# Designing a minibinder against a polyketide cyclase/dehydrase from Nocardiaceae

Target sequence: MAKTLRTDESVVINRPLPEVFEYFTDPVHALEWGTNISEYKMLSGAPDQVGSVASLDARVAGAKVHATEEITAYEKNKRIGFASRESKIGYTRELDFDSDGDGATKVTFLQEGETGSGLFKFADAIVQKLYARDVRGNLENAKEILENPNG

Starting binder: PSYEDLLPLQEEVARGRLTQAEFVREISGKASSERIRRRIEQLAREVPEIRSDEEVEAEIDRIIDDNDDLDDEDLLILGMALAILYFIRQNN

Modelled complex:
């Protein structure tokens, strides 16, 4: 079995769960909070429909990345999951939404990606650490946007 | 310099075709700044004190955490330089 590298980052956003869920799952907002993403668009289906496919362009650890991914799970106000389709490195990705007390939402970003062996495992680990830092920043950016809607 | 520039050097090291000194020269020539070049040379002097994969990972974490002013390409270069220097030492 191939080994995986896991990215597991979370943020607490002091906004109601349905509002937070709608923000994160609407592709219109993808480039607002995902600042390392330069393009995100649906190729087929709808953003709330399992089996739908999207394409994305991003920058990860200084490199341009292109992938297509399929929505593999959608539970309104709970979670959305993805699996890569056309990607140099296979991955799964998930956003989970949990209530964190009155009026707050915990958002968890989980991603598992394939890794190499030998020297390549160190390269993959460095890239994963840089990616995790980007993910933390993106989640904090979404928090700022949602908590400060006028700017 | 970019991550793609490092891939051919990494392959040569993995196949035993580059020495530590050769690697340092090549990657120093690709460094974006004098600061990065000096840090690579410092890593080459420090690597004999690193004794485990866990210590390599800890030092990579410190490189990433302590250099908030470097872009991702420079951080990747520093982290990869450390890892490759460690690999060379472990196989000599």

Every structure and outcome here comes from computational prediction, and none has been tested by experiment.

## Around the target's Arg133 and Phe122

What happens when the starting binder takes Leu7→Phe and Asp72→Leu together?

The design ranks lower and is set aside. Leu7, in helix 1, had no steady target contact. Asp72, in helix 5, lay against the target's Ala61 and formed a salt bridge with Arg133, which leucine cannot do. The new complex is too uncertain to interpret, so neither mutation can be singled out.

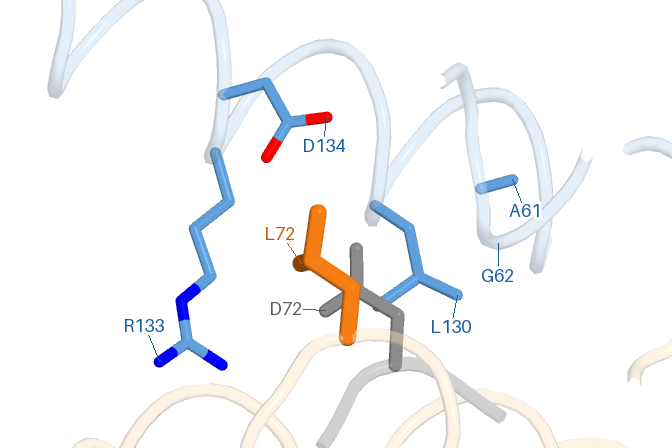
Asp72→Leu near the target's Ala61, Leu130, Arg133 and Asp134, with the old side chain gray, the new one orange and target residues blue. These views use one predicted model apiece and draw its polar contacts as dashes; the description keeps to bonds found in a majority of the models.

How does the starting binder fare with Val56→Leu and Asp72→Asn?

The modelled interface improves, and this becomes the working design. Leu56, in helix 4, rests on the target's Phe122 as valine did. Asp72 sat close to the target's like-charged Asp134, whereas neutral Asn72 hydrogen-bonds to Arg133, Asp134 and the backbone of Leu130. Removing repulsion while staying polar plausibly helps, though Leu56 may contribute too.

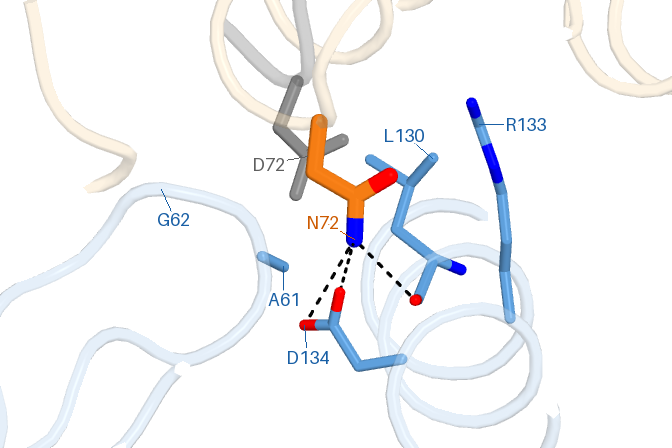
Asp72→Asn beside the target's Leu130, Arg133 and Asp134.

What do Asn67→Val and Phe87→Tyr do to the working design?

The pair is computed to be unfavorable and is dropped. Asn67, in a binder loop, grazed the target's Arg133, while valine makes no steady contact. In helix 5, the ring at position 87 moves from the target's Phe120 to Leu119. Tyrosine's hydroxyl may suit this nonpolar patch poorly, but the contacts do not settle the cause.

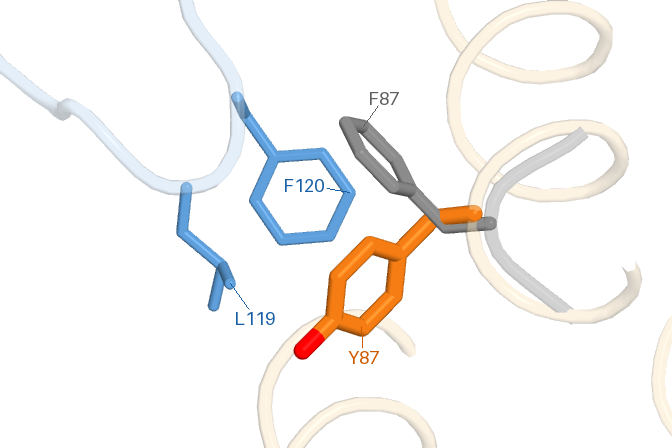
Phe87→Tyr near the target's Leu119 and Phe120, with the old binder laid onto the new pose.

Where do Asp53→Met and Leu76→Val lead?

The design ranks far lower, and neither is kept. Asp53, in helix 4, formed a salt bridge with the target's Lys121 and touched Phe122. Leu76, in helix 5, covered the target's Ile126 and Leu130. No reliable pose emerges, but losing a charge pair and shortening a hydrophobic side chain could each be costly.

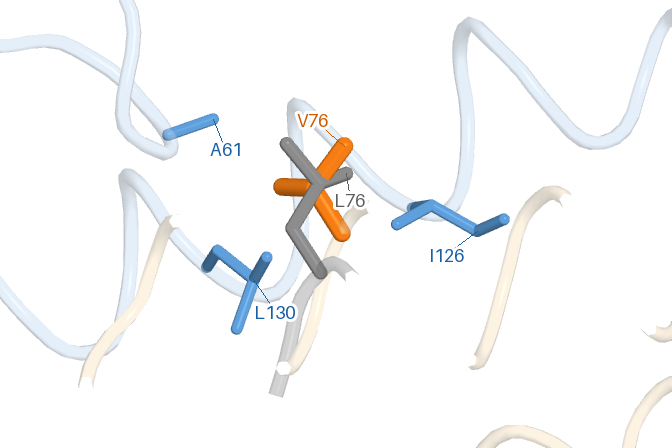
Leu76→Val near the target's Ala61, Ile126 and Leu130.

## The Leu119–Phe120 patch and its surroundings

What is the effect of Gln10→Leu alone?

The result is expected to be a stronger binder and becomes the working design. Both side chains reach from helix 1 to the target's Leu119 and Phe120, but leucine probably suits these greasy partners better than a polar amide does. The binder also gains contacts from Ser2 to the target's Gly62 and from Val13 to Leu119, plus a backbone hydrogen bond from Tyr3 to Ala61. Its Glu73 loses a salt bridge with the target's Arg59, and Asn72 loses its bond to the Leu130 backbone.

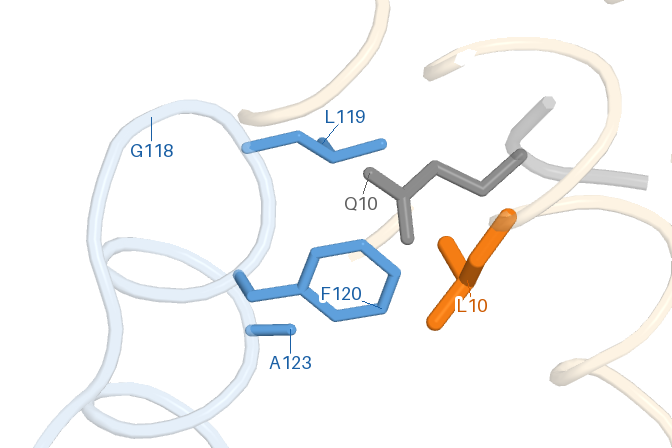
Gln10→Leu beside the target's Leu119, Phe120 and Ala123.

How does the interface respond to Val13→Ile with Leu70→Phe?

The modelled interface deteriorates sharply, so both are discarded. Val13, in helix 1, touched the target's Leu119, but isoleucine has no steady partner. The backbone of loop residue Leu70 hydrogen-bonded to the target's Arg133, which Phe70 only brushes. The binder's Tyr3 also loses its backbone bond. Either larger side chain may unsettle the fit.

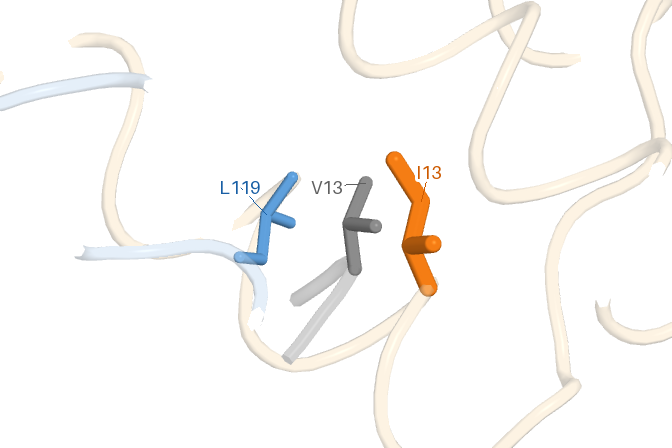
Val13→Ile near the target's Leu119.

What comes of Glu4→Arg and Ile60→Pro?

This variant is expected to be a much weaker binder and is not adopted. Glu4, in helix 1, skimmed the target's Ala63 and Lys64, while arginine finds no steady contact. Ile60 lay against the target's Ile126 and Lys129, and proline meets Phe122 and Ile126 instead. Lacking a backbone NH, proline may distort helix 4, although the arginine's share is unknown.

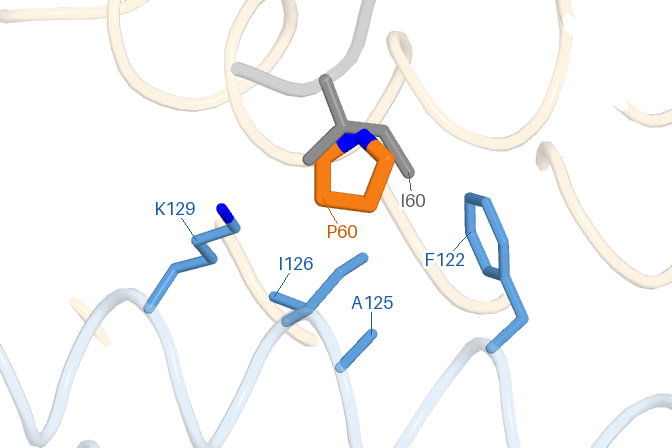
Ile60→Pro near the target's Phe122, Ile126 and Lys129.

What does Ala14→Glu bring to helix 1?

The design ranks about the same, and alanine stays. Glutamate keeps the contact with the target's Phe120 and adds a hydrogen bond to the Leu119 backbone. Meanwhile the binder loses Tyr3's backbone bond and Asp53's salt bridge with the target's Lys121, so gains and losses may cancel.

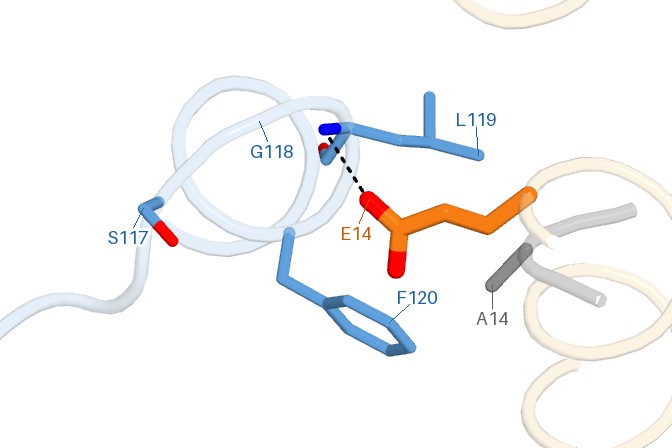
Ala14→Glu beside the target's Leu119 and Phe120.

## Helices 4 and 5 along the target's Ile126

How does Ala83→Gln fare in helix 5?

It is computed to be unfavorable and is left behind. Alanine only just reached the target's Phe122 and Ile126. Glutamine leans on Phe122 and hydrogen-bonds to the backbone of Phe122 and Ala123, yet the binder's Ser2 and Tyr3 lose their contacts with the target's Gly62, Ala61 and Val127. The longer side chain may shift the binder at a cost the new bonds do not repay.

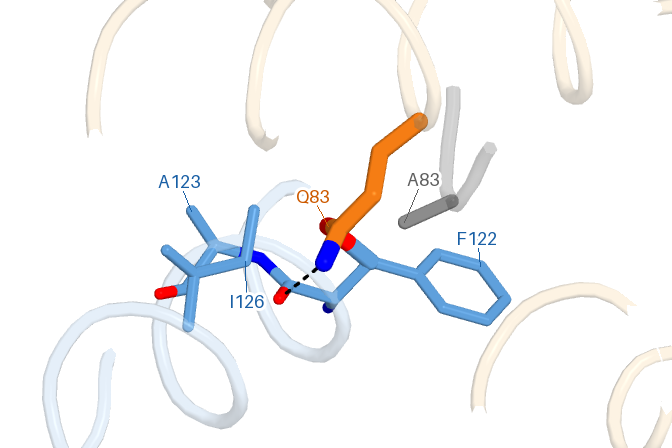
Ala83→Gln beside the target's Phe122, Ala123 and Ile126.

What about Met80→Arg in the same helix?

The modelled interface deteriorates greatly, and methionine is retained. Met80 lay across the target's Ala123 and Ile126, while arginine keeps only Ala123. The same Ser2 and Tyr3 contacts vanish as in the previous round. The likely problem is a charge placed against a nonpolar surface.

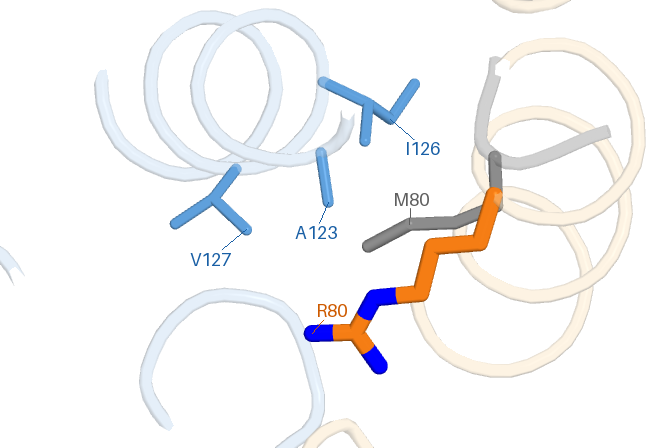
Met80→Arg near the target's Ala123, Ile126 and Val127.

What follows from combining Gly79→Leu and Phe87→Trp?

The design ranks higher, and both join the working design. Glycine scarcely reached the target's Ile126, whereas Leu79 sits against it and should also steady helix 5. Trp87 meets the target's Gly118 and Leu119, as phenylalanine did, with a broader ring. The binder's Asn72 regains its bond to the Leu130 backbone. Added hydrophobic cover is a plausible explanation, though the credit cannot be divided.

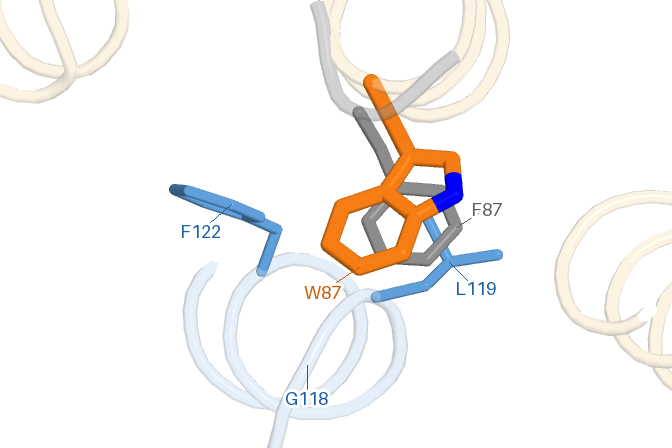
Phe87→Trp beside the target's Gly118, Leu119 and Phe122.

Do Ile60→Leu and Asp68→Pro change anything?

The pair is computed to be roughly neutral and is not carried forward. Leu60 keeps the target's Lys129 but lets go of Ile126. In the binder loop, Asp68 only grazed the target's Arg133, while Pro68 hydrogen-bonds to it through the backbone. Asn72 again loses its bond to the Leu130 backbone, so the changes may offset one another.

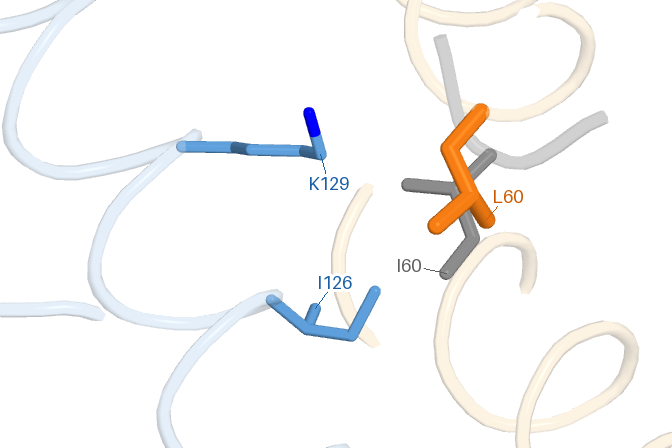
Ile60→Leu near the target's Ile126 and Lys129.

What is the result of Asp61→Trp with Leu79→Ile?

A far weaker binder is expected, and the working design stands. Tryptophan cannot replace the salt bridge between Asp61, in helix 4, and the target's Lys129. Isoleucine branches closer to the backbone than Leu79 and may fit the target's Ile126 less well. With no trustworthy pose, both explanations remain conjecture.

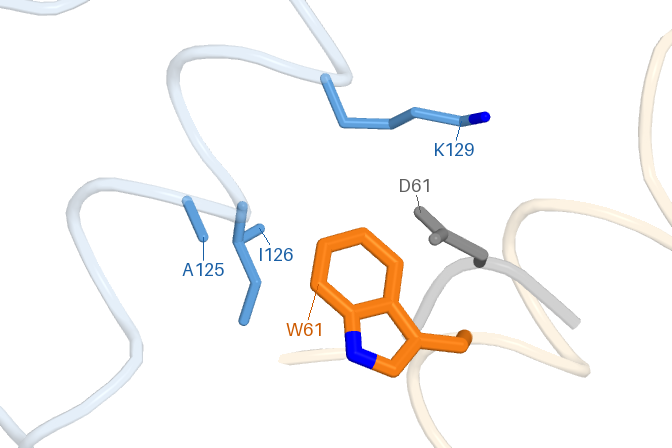
Asp61→Trp near the target's Ala125, Ile126 and Lys129.

## Beside the target's Ala63, Leu119 and Phe120

How do Glu4→Asp and Ile84→Val perform together?

They are computed to be favorable and enter the working design. Glu4 had only a glancing contact with the target's Lys88, whereas Asp4 settles against Ala63. In helix 5, Val84 rests on the target's Leu119, which isoleucine had just brushed. The binder's Leu7 gains the target's Phe120, while Leu10 loses Leu119. Shorter side chains may allow closer seating, but neither mutation is tested alone.

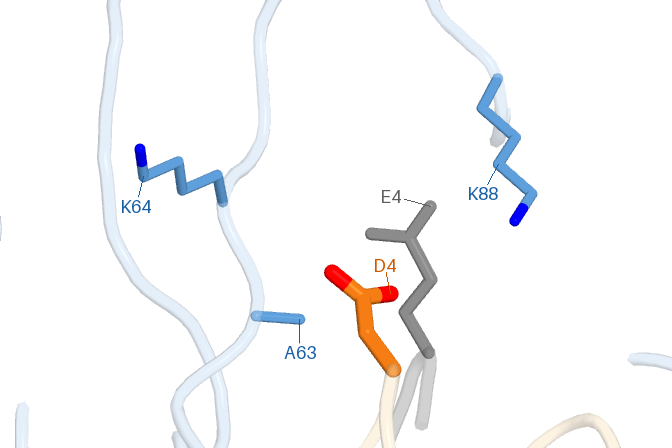
Glu4→Asp near the target's Ala63, Lys64 and Lys88.

What does Leu7→Arg do in helix 1?

The modelled interface is essentially unchanged in quality, and leucine remains. Leu7 lay against the target's Phe120, which arginine hardly reaches. The binder's Glu11 picks up a contact with that ring, perhaps compensating.

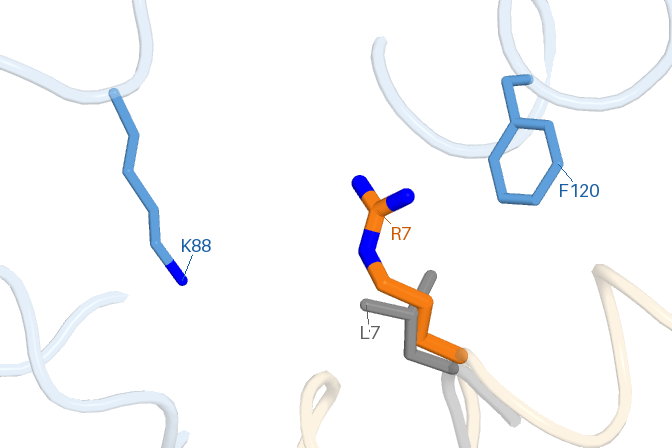
Leu7→Arg near the target's Lys88 and Phe120.

And how does Leu10→Phe compare?

It ranks lower, so leucine is kept. Both side chains contact the target's Phe120, and the binder's Ile64 even gains the target's Leu130, so the contacts do not explain the drop. Since leucine also outdoes glutamine, the position may prefer a nonpolar side chain of moderate size.

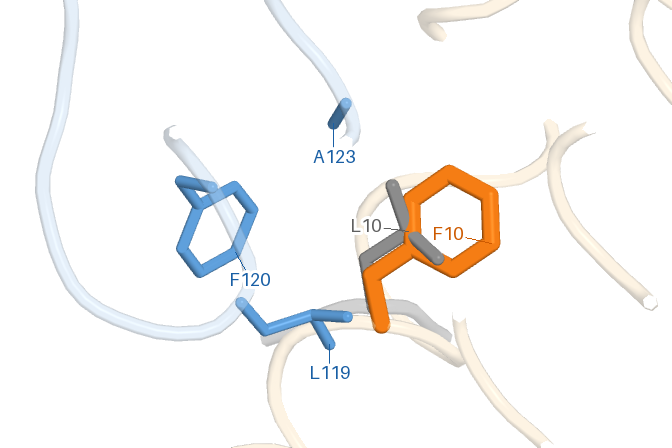
Leu10→Phe beside the target's Leu119, Phe120 and Ala123.

## The whole interface

The best design carries Glu4→Asp, Gln10→Leu, Val56→Leu, Asp72→Asn, Gly79→Leu, Ile84→Val and Phe87→Trp. It ranks far higher than the starting binder, and its interface is predicted with confidence.

Final binder: PSYDDLLPLLEEVARGRLTQAEFVREISGKASSERIRRRIEQLAREVPEIRSDEELEAEIDRIIDDNDDLDNEDLLILLMALAVLYWIRQNN

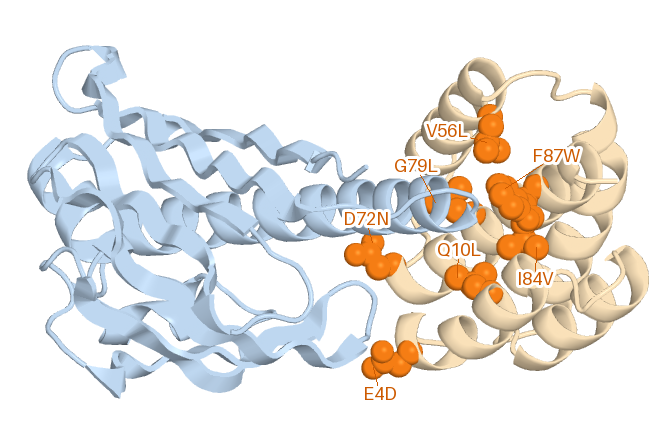
The whole final complex, with the target pale blue, the binder pale orange and side chains that differ from the start as orange spheres.

The predictions favor hydrophobic cover along the target's helical surface from Leu119 to Leu130. The binder's Leu7 and Leu10 meet Phe120, while Val13, Val84 and Trp87 meet Leu119. Its Leu56 and Tyr86 cover Phe122; Ile60, Leu79 and Met80 cover Ile126; and Leu75 and Leu76 cover Leu130. Single mutations most clearly support leucine at position 10, methionine at 80 and a small residue at 83, while positions 7 and 14 tolerate charge.

Around this core, the favored design has matching polar groups. The binder's acidic Asp53 pairs with the target's Lys121, and its Glu57 and Asp61 with Lys129. Neutral Asn72 bonds to both Arg133 and Asp134 of the target, while the backbones of binder residues Tyr3 and Leu70 hold the target's Ala61 and Arg133, respectively.

The predictions disfavor arginine at binder position 80, glutamine at 83 and phenylalanine at 10. Less certainly, because these came in pairs, they argue against proline within helix 4, shortening Leu76, and nonpolar replacements at 53, 61 or 72. An added hydrogen bond does not by itself ensure a better modelled interface, especially when contacts elsewhere are lost.